The starting design is an antibody Fv, a heavy and a light variable domain, aimed at a serine/threonine protein phosphatase, of which the sequence below may be a single domain. Residues are numbered sequentially along each chain as shown.

Target sequence: MRNLKDGIRSLVKIDFYGNVHKYFRGTDKDKRCENEVRILKALEERGCDFVPKLLDFDLAEDYICTTNCGSPAPNISRKKSDSLFAKLEKEFGVQHDDPEPRNITYNEKEGKFCVIDFELSTLLPMPAIEESSEEE

Starting design: VH: EVQLQQSGPELVKPGASVKMSCKASGYDILGGRINWVKQSHGKSLEWIGRIFPSIDIAFYNQKFKGKATLTVDKSSRTAHMELRSLTSADSALYFCVRLGMENGTLQIYWGQGTTVTVSS VL: DILLTQSPAILSVSPGERVSFSCRASQSVSSFLHWYQQRTNGSPRLVIKYASTLESGIPSRFSGSGSGTDFTLSINSVESEDIADYYCQQIYRGPPTFGGGTKLEIK

The two are predicted to dock like this:
């Protein structure tokens, strides 16, 4: 096992199978843990496939386990970054509290960018399905 | 399928230690965790602690820190709990409990329990 | 620690009757409460998870309701196989804690 982060707000470790273990610390850790669980569960139910999958959690211990969405991708273009956060909100009803490239990773195994860190995100009602349009 | 088999009854003297086992099969170690629970006098249930097998990290109820030590041998799928400095208050039935998410749903499996009797 | 108070200590009912088990938490546990059944000489068995979700393999006569501090387990038509002790457990904050249990007896 190795530590990915050991800070004031969280302890993050990666296990032998590549899964990410996060222990919330500090101010409002219970609320932050609960919110990330709620958001990740909602995103999975809504079919979002560019976020970590929640594998396990324990609110009493302020703990989650998720799939690994790859390494940070801070060099992603602003347009691509904005598109991902817009897709998250418009298609899945989740407003990210910090819609910046630092919260985007690149998953080399799946060849796609992912959005991470939902502890302060806002869950909205499932967006209405717009009538599909083939024209531009 | 998850199955938890615990070691047999223990009769021990005050001041001694006891180490009991919980052998797991069929569980997904990536998403699972092993809890230990004490049942006193057939009624009172108390959470002792949990261990996360994939990262070999244990967390304890403050009441049981210094009393209990949790370990896992991942190759044999066997969890262990050691109780030290035993007194008559430690006489109880001890369960191992596996918790984990499988196919998006929480699964909870209990072992059959290990009876510990502390007598002089 | 969050205290869970179960009442009454003993429920004594006739076969076929509806019975309800009460669990009250000393502070909100949201919906993070499980119910267990423990028969004599048996291990606890999950019946209801997250306050209201029926565990797979548990008869549909069992149901759970409530959130926050007040929770109820119900059996709508008690059968002799339901004779057991029933426990609630919160898994929301601090160390998980259990209620003291309610014994179900059949007259």
């Amino acid at each position: 096992m190795r530590n990915l982060k050991d800070g004031i707000r969280s302890l993050v470790k990666i296990d032998f199978y590549g899964n990410v273990h996060k222990y919330f610390r500090g101010t409002d850790k219970d609320k932050r843990c609960e919110n990330e669980v709620r958001i990740l569960k909602a995103l999975e139910e809504r079919g979002c496939d560019f976020v970590p999958k929640l594998l396990d959690f324990d609110l009493a211990e302020d703990y989650i386990c998720t799939t690994n969405c790859g390494s940070p991708a801070p060099n992603i273009s602003r347009k691509k970054s904005d598109s991902l956060f817009a897709k998250l909100e418009k298609e899945f009803g989740v407003q990210h509290d910090d819609p910046e490239p630092r919260n985007i990773t690149y998953n080399e195994k799946e060849g796609k960018f992912c959005v991470i860190d939902f502890e302060l995100s806002t869950l909205l009602p499932m967006p209405a399905i717009e009538e599909s349009s083939e024209e531009e | 399928e998850v199955q938890l088999q615990q070691s047999g009854p223990e009769l021990v003297k005050p001041g001694a230690s006891v180490k009991m086992s919980c052998k797991a099969s069929g569980y997904d170690i990536l998403g699972g965790r092993i809890n230990w629970v004490k049942q006193s006098h057939g009624k009172s249930l108390e959470w002792i602690g949990r261990i996360f097998p994939s990262i070999d990290i244990a967390f304890y109820n403050q009441k049981f820190k210094g009393k209990a030590t949790l370990t896992v041998d991942k190759s044999s799928r066997t969890a262990h709990m050691e109780l030290r400095s035993l007194t008559s208050a430690d006489s109880a039935l001890y369960f191992c409990v596996r918790l984990g998410m499988e196919n998006g749903t929480l699964q909870i499996y209990w072992g059959q329990g290990t009876t510990v009797t502390v007598s002089s | 620690d969050i205290l869970l108070t179960q009442s009454p200590a003993i429920l004594s009912v006739s076969p076929g009757e509806r019975v309800s088990f009460s669990c009250r938490a000393s502070q909100s546990v949201s919906s993070f409460l499980h119910w267990y059944q423990q028969r004599t000489n048996g291990s606890p068995r999950l019946v209801i998870k997250y306050a209201s979700t029926l565990e797979s393999g548990i008869p549909s006569r069992f149901s759970g309701s409530g959130s926050g501090t007040d929770f109820t387990l119900s059996i709508n038509s008690v059968e002799s196989e339901d004779i057991a002790d029933y426990y609630c457990q919160q898994i929301y904050r601090g160390p998980p804690t259990f209620g003291g249990g309610t014994k179900l007896e059949i007259k």

Everything here, structures and outcomes alike, is computed; nobody has measured whether any of these designs binds.

In the starting model, the heavy chain covers the target's strands. Arg33 forms salt bridges with target Asp56 and Asp58, and Arg50 does so with Asp58 and Glu61. Phe52 packs on Tyr63, Ile55 lies across Met1, Asp15, His21 and Tyr23, and Met101 rests on Leu55. The light chain leans towards the helices. Its Phe32 and Tyr50 pack on Phe57, Tyr92 hydrogen-bonds to Glu34, and Arg93 forms salt bridges with Asp30 and Glu34. Each step below changes the current lead, the best design up to that point.

The first step pairs heavy Met101Phe with light Ser30Thr, and the pair is expected to reduce affinity greatly, so the current lead stays. Met101 packs on target Leu55, while Ser30 only grazes Glu34. The model finds no reliable placement for the changed design, so there are no new contacts to compare. The stiff, bulky ring at 101 may fit poorly where a flexible methionine sat, but the pairing leaves that unproven.

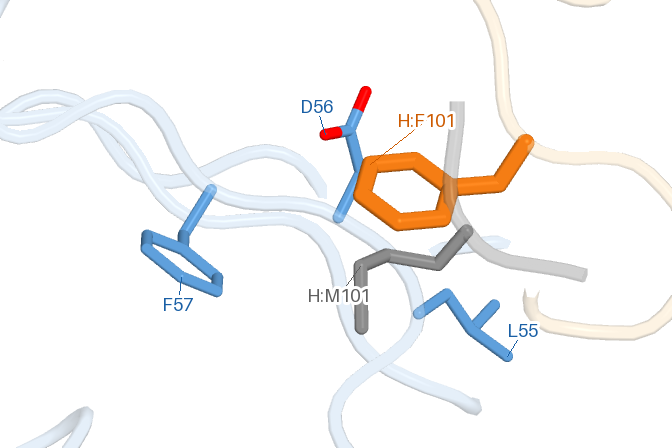
Heavy Met101Phe near target Leu55, Asp56 and Phe57, with the old side chain gray, the new one orange and the target's residues blue. Throughout, dashed lines are the polar contacts of just the one model drawn; some don't hold up in repeat predictions, and the text doesn't count them.

Next comes heavy Ser54Gly, which is predicted to be harmless: it ranks level with the current lead and is not carried forward. Ser54 packs on target Asp15; Gly54 makes only slight contact with Met1, Asp15 and Phe16. Serine is small to begin with, so there is probably little to lose.

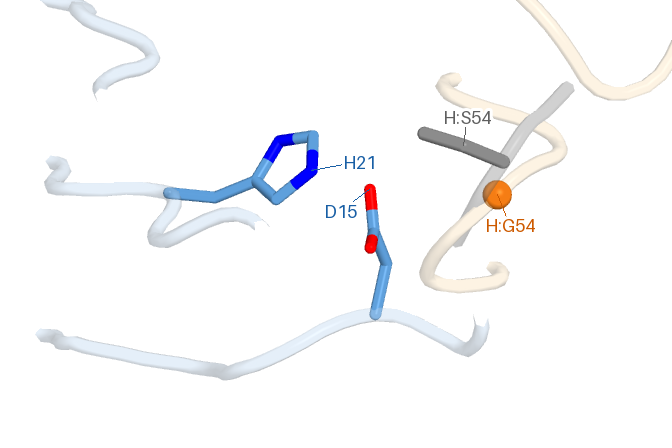
Heavy Ser54Gly beside target Asp15 and His21.

The third step is light Gly94Asp. Predicted affinity decreases sharply, and the lead is unchanged. Gly94 sits lightly against target Ala60, and with aspartate the model no longer settles on a dependable pose. Charge is a likely reason, since Glu61 is next to Ala60 and a second negative group there should be repelled.

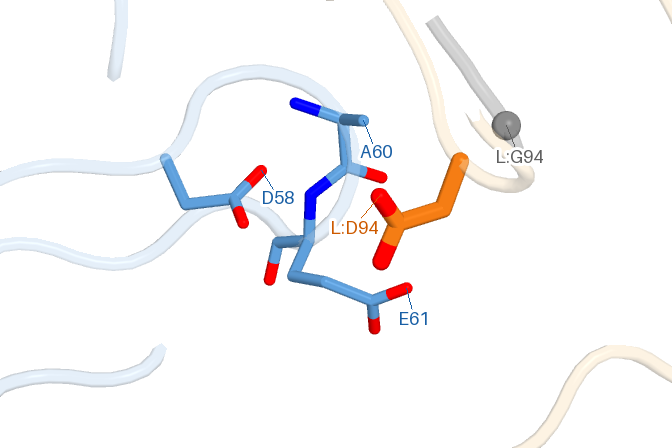
Light Gly94Asp, laid onto the earlier design's pose, near target Asp58, Ala60 and Glu61.

Heavy Phe52Thr and light Phe32Tyr are then made together. Computed binding goes up by a large margin, and both changes enter the current lead. Phe52 gives up its packing on target Tyr63, and Thr52 just brushes His21, Tyr23 and Tyr63. Tyr32 keeps the old contacts with Phe57 and Leu59. Elsewhere, heavy Arg33 now packs on Tyr63 and heavy Ile57 on Tyr23. The smaller threonine may leave Arg33 room at Tyr63, though the step cannot say how much each change contributes.

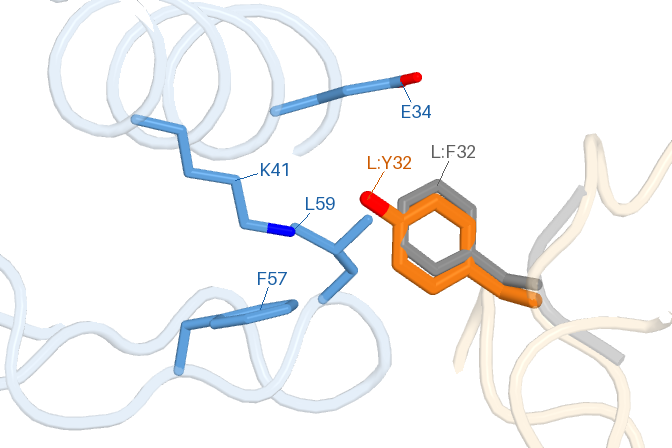
Light Phe32Tyr with target Glu34, Lys41, Phe57 and Leu59.

Light Tyr92Arg follows, and it is predicted to be harmful, so the lead stays put. Tyr92 hydrogen-bonds to target Glu34, packs on Glu34 and Leu59, and shares a backbone hydrogen bond with Ala60. Arg92 has only a salt bridge with Glu34, while neighboring Arg93 loses its own salt bridge to Glu34 and its packing on Asp30. The two arginines probably compete for the same acid.

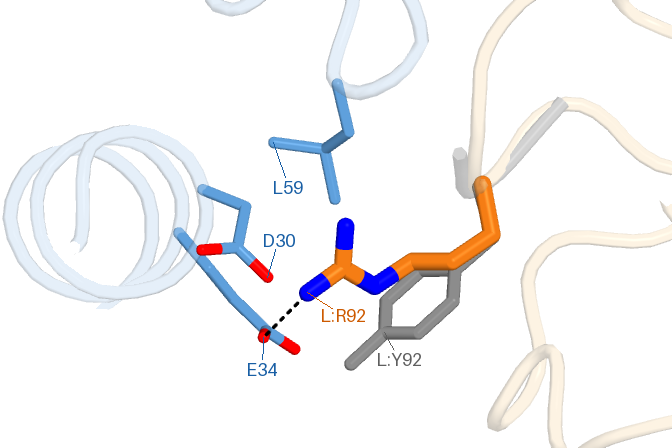
Light Tyr92Arg facing target Asp30, Glu34 and Leu59.

With light Ile91Val, predicted affinity increases, and valine joins the current lead. Both side chains make the same faint contacts with target Leu59 and Ala60. The change removes a single carbon, and the contacts do not explain the gain.

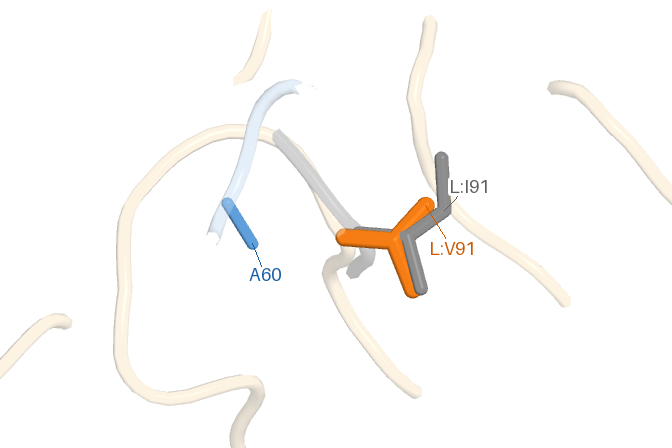
Light Ile91Val close to target Ala60.

Three heavy-chain changes arrive together in the next step: Ser54Ala, Ile55Val and Leu99Thr. The set is expected to enhance affinity, and all three are carried forward. Ala54 still packs on target Asp15 but loses the serine's hydrogen bond to His21. Val55 keeps Met1, Lys13 and His21 and lets go of Asp15 and Tyr23. Residue 99 has no steady contact before or after. Met101, itself unchanged, gains a hydrogen bond from its backbone to Asp56 and packs on Phe57. Those new contacts may offset the losses, but the source of the gain cannot be assigned to any one change.

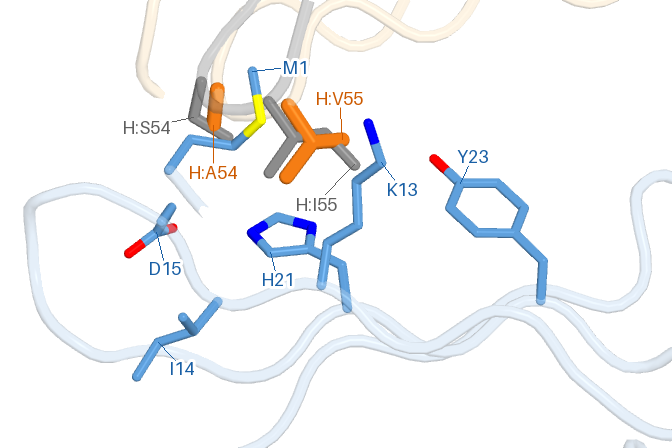
Heavy Ser54Ala and Ile55Val around target Met1, Lys13, Ile14, Asp15, His21 and Tyr23.

Heavy Thr52Ser is now combined with light Arg93Ile. Computed binding goes down, and the current lead holds. Ser52 touches only target Tyr23, and lightly. Ile93 loses both salt bridges, to Asp30 and Glu34, leaving a slight contact with Ala60, while Gly94 gains a backbone hydrogen bond with Ala60. An uncharged side chain cannot answer two acids, which probably accounts for much of the loss, although Thr52Ser may share in it.

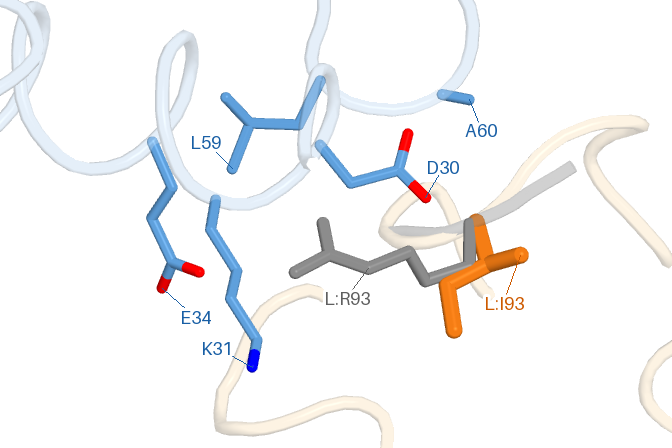
Light Arg93Ile beside target Asp30, Lys31, Glu34, Leu59 and Ala60.

Heavy Gly100Ala with light Arg93Leu is also predicted to be harmful, and neither is kept. Ala100 touches target Asp56 as lightly as glycine did. Leu93 still packs on Asp30, but both salt bridges are gone, and the backbone hydrogen bond between Gly94 and Ala60 appears again. The missing positive charge is the likelier cause, with Gly100Ala not ruled out.

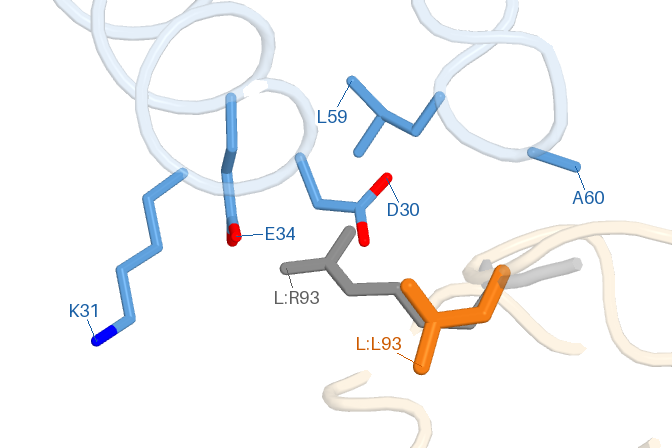
Light Arg93Leu beside target Asp30, Lys31, Glu34, Leu59 and Ala60.

Another triple change joins heavy Thr52Phe and Met101Leu to light Arg93Lys. Predicted affinity decreases, leaving the lead as it was. Phe52 packs on target Tyr23 and Tyr63, but Arg33 loses its packing on Tyr63. Leu101 packs on Leu55, Asp56 and Phe57 without the earlier backbone hydrogen bond to Asp56. Lys93 holds Asp30 and not Glu34, even as Gly94 pairs with the backbone of Ala60. Phenylalanine may crowd Arg33 away from Tyr63, but the three effects cannot be separated.

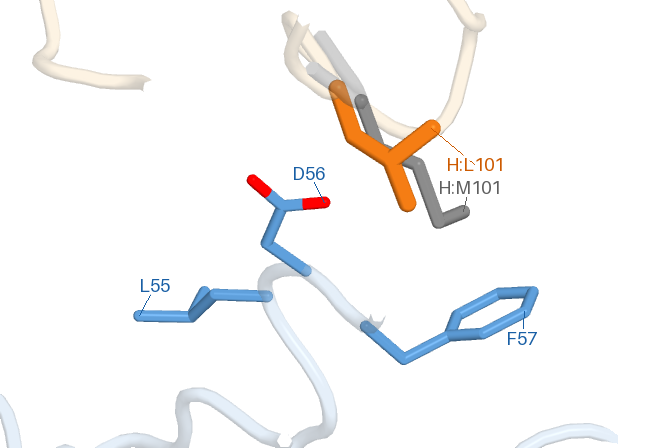
Heavy Met101Leu near target Leu55, Asp56 and Phe57.

Heavy Arg33Tyr, heavy Val55Leu and light Tyr92Gln come next as a set, which is expected to reduce affinity severely; the current lead remains. Arg33 forms salt bridges with target Asp56 and Asp58, hydrogen-bonds to the backbone of Phe57, and packs on Asp58 and Tyr63. Val55 and Tyr92 also have several contacts at stake. The new model offers no trustworthy pose. Removing a positive charge that faces two aspartates is a plausible main cause, but not an isolated one.

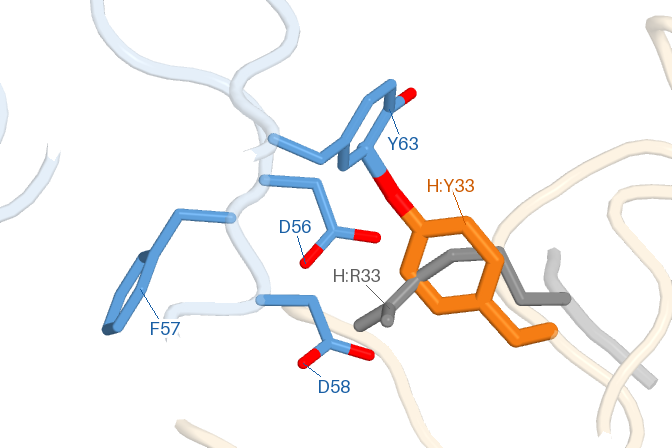
Heavy Arg33Tyr opposite target Asp56, Phe57, Asp58 and Tyr63.

The following step makes heavy Gly100Tyr, light Tyr92Ser and light Gly94Pro. Together they are predicted to be very harmful, and none is adopted. Ser92 loses the hydrogen bond to target Glu34 and the packing on Glu34 and Leu59, whereas Pro94 gains packing on Ala60. Tyr100 still only skims Asp56. Met101 loses its backbone hydrogen bond to Asp56, and light Tyr32 its packing on Phe57. Serine is probably too small to replace tyrosine's ring, though the other two changes may also do damage.

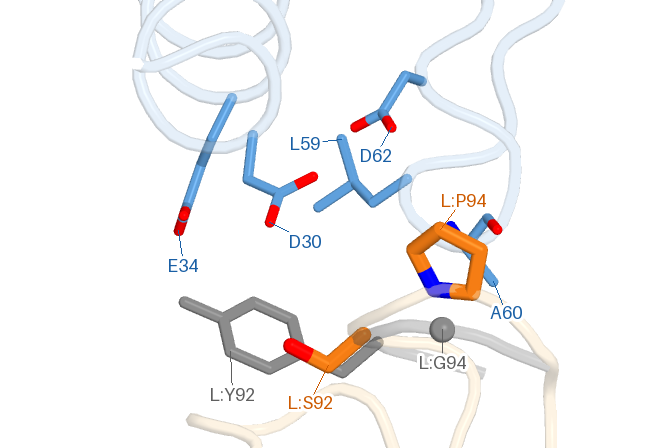
Light Tyr92Ser and Gly94Pro near target Asp30, Glu34, Leu59, Ala60 and Asp62.

Heavy Glu102Asp and light Ser31Asn leave predicted affinity about level, and the lead does not change. Neither position has a steady target contact in either version, which fits the flat result. At a distance, heavy Leu30 gains packing on target Tyr17 while Met101 loses its backbone hydrogen bond to Asp56.

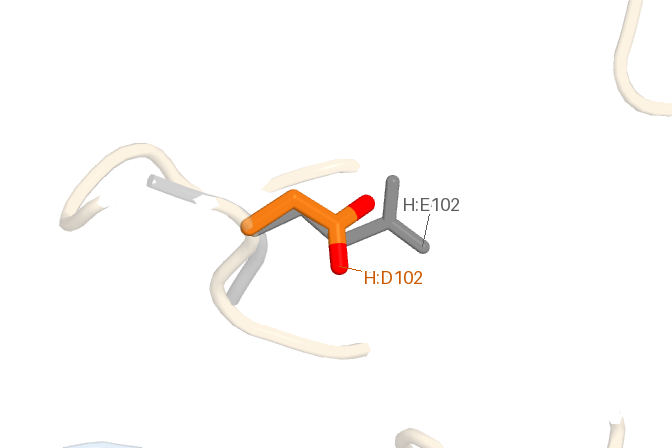
Heavy Glu102Asp, with no target residue close enough to be drawn.

Light Pro96Ala is predicted to be harmless as well, and the current lead is retained. Pro96 packs on target Ala60, and the smaller Ala96 only grazes it. Gly94 picks up a backbone hydrogen bond with Ala60, which may make up for the lost packing.

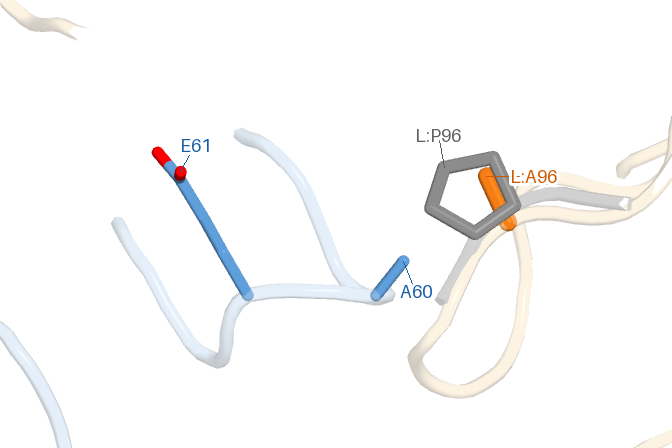
Light Pro96Ala by target Ala60 and Glu61.

Heavy Val55Asn and Ile57Met are tried together, and computed binding goes down, so neither is carried forward. Asn55 gains hydrogen bonds to target His21 and Tyr23 and still packs on Met1, but it loses its packing on Lys13 and His21. Met57 keeps Lys13 and Tyr23 and adds Leu11. A polar side chain may be a poor exchange for valine's greasy surface here, though Met57 could contribute.

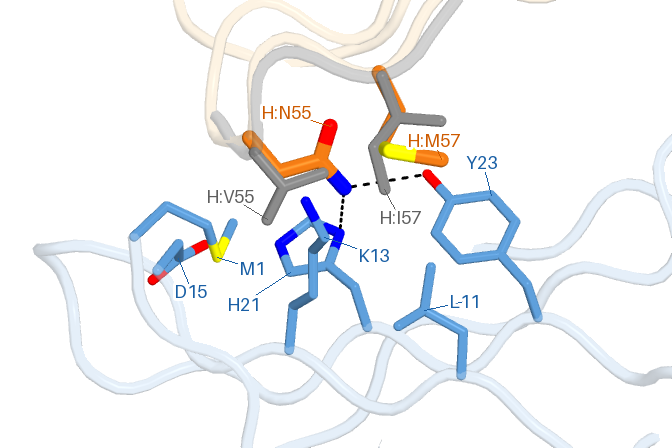
Heavy Val55Asn and Ile57Met among target Met1, Leu11, Lys13, Asp15, His21 and Tyr23.

The overall best is therefore the lead set by the Ser54Ala, Ile55Val and Leu99Thr step. It also carries heavy Phe52Thr and light Phe32Tyr and Ile91Val, and its predicted affinity is far above that of the starting design.

Final design: VH: EVQLQQSGPELVKPGASVKMSCKASGYDILGGRINWVKQSHGKSLEWIGRITPAVDIAFYNQKFKGKATLTVDKSSRTAHMELRSLTSADSALYFCVRTGMENGTLQIYWGQGTTVTVSS VL: DILLTQSPAILSVSPGERVSFSCRASQSVSSYLHWYQQRTNGSPRLVIKYASTLESGIPSRFSGSGSGTDFTLSINSVESEDIADYYCQQVYRGPPTFGGGTKLEIK

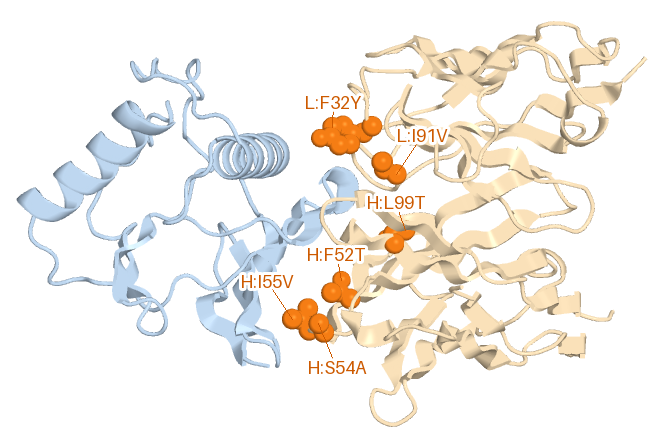
The whole final complex, with the target pale blue, the binder pale orange and the side chains that differ from the start shown as orange spheres.

For this target, the predictions favor positive charge facing its acids. Heavy Arg33 meets Asp56 and Asp58, heavy Arg50 meets Asp58, and light Arg93 reaches both Asp30 and Glu34. Isoleucine, leucine and lysine at 93 all came with losses, though always alongside other changes. Light 92 favors tyrosine: arginine alone was harmful there, and glutamine and serine appeared only in sets that fell steeply. Light 32 suits an aromatic ring against Phe57 and Leu59. Heavy 55 and 57 suit compact hydrophobic side chains over Lys13 and its neighbors, and heavy 101 seems to prefer methionine. Heavy 52 looks better small, and heavy 54 tolerates being small. What to avoid most clearly is a negative charge at light 94, beside Ala60 and Glu61. The more tentative cautions are a bulky ring at heavy 52 or 101 and the loss of arginine at heavy 33, since none of these was tested alone.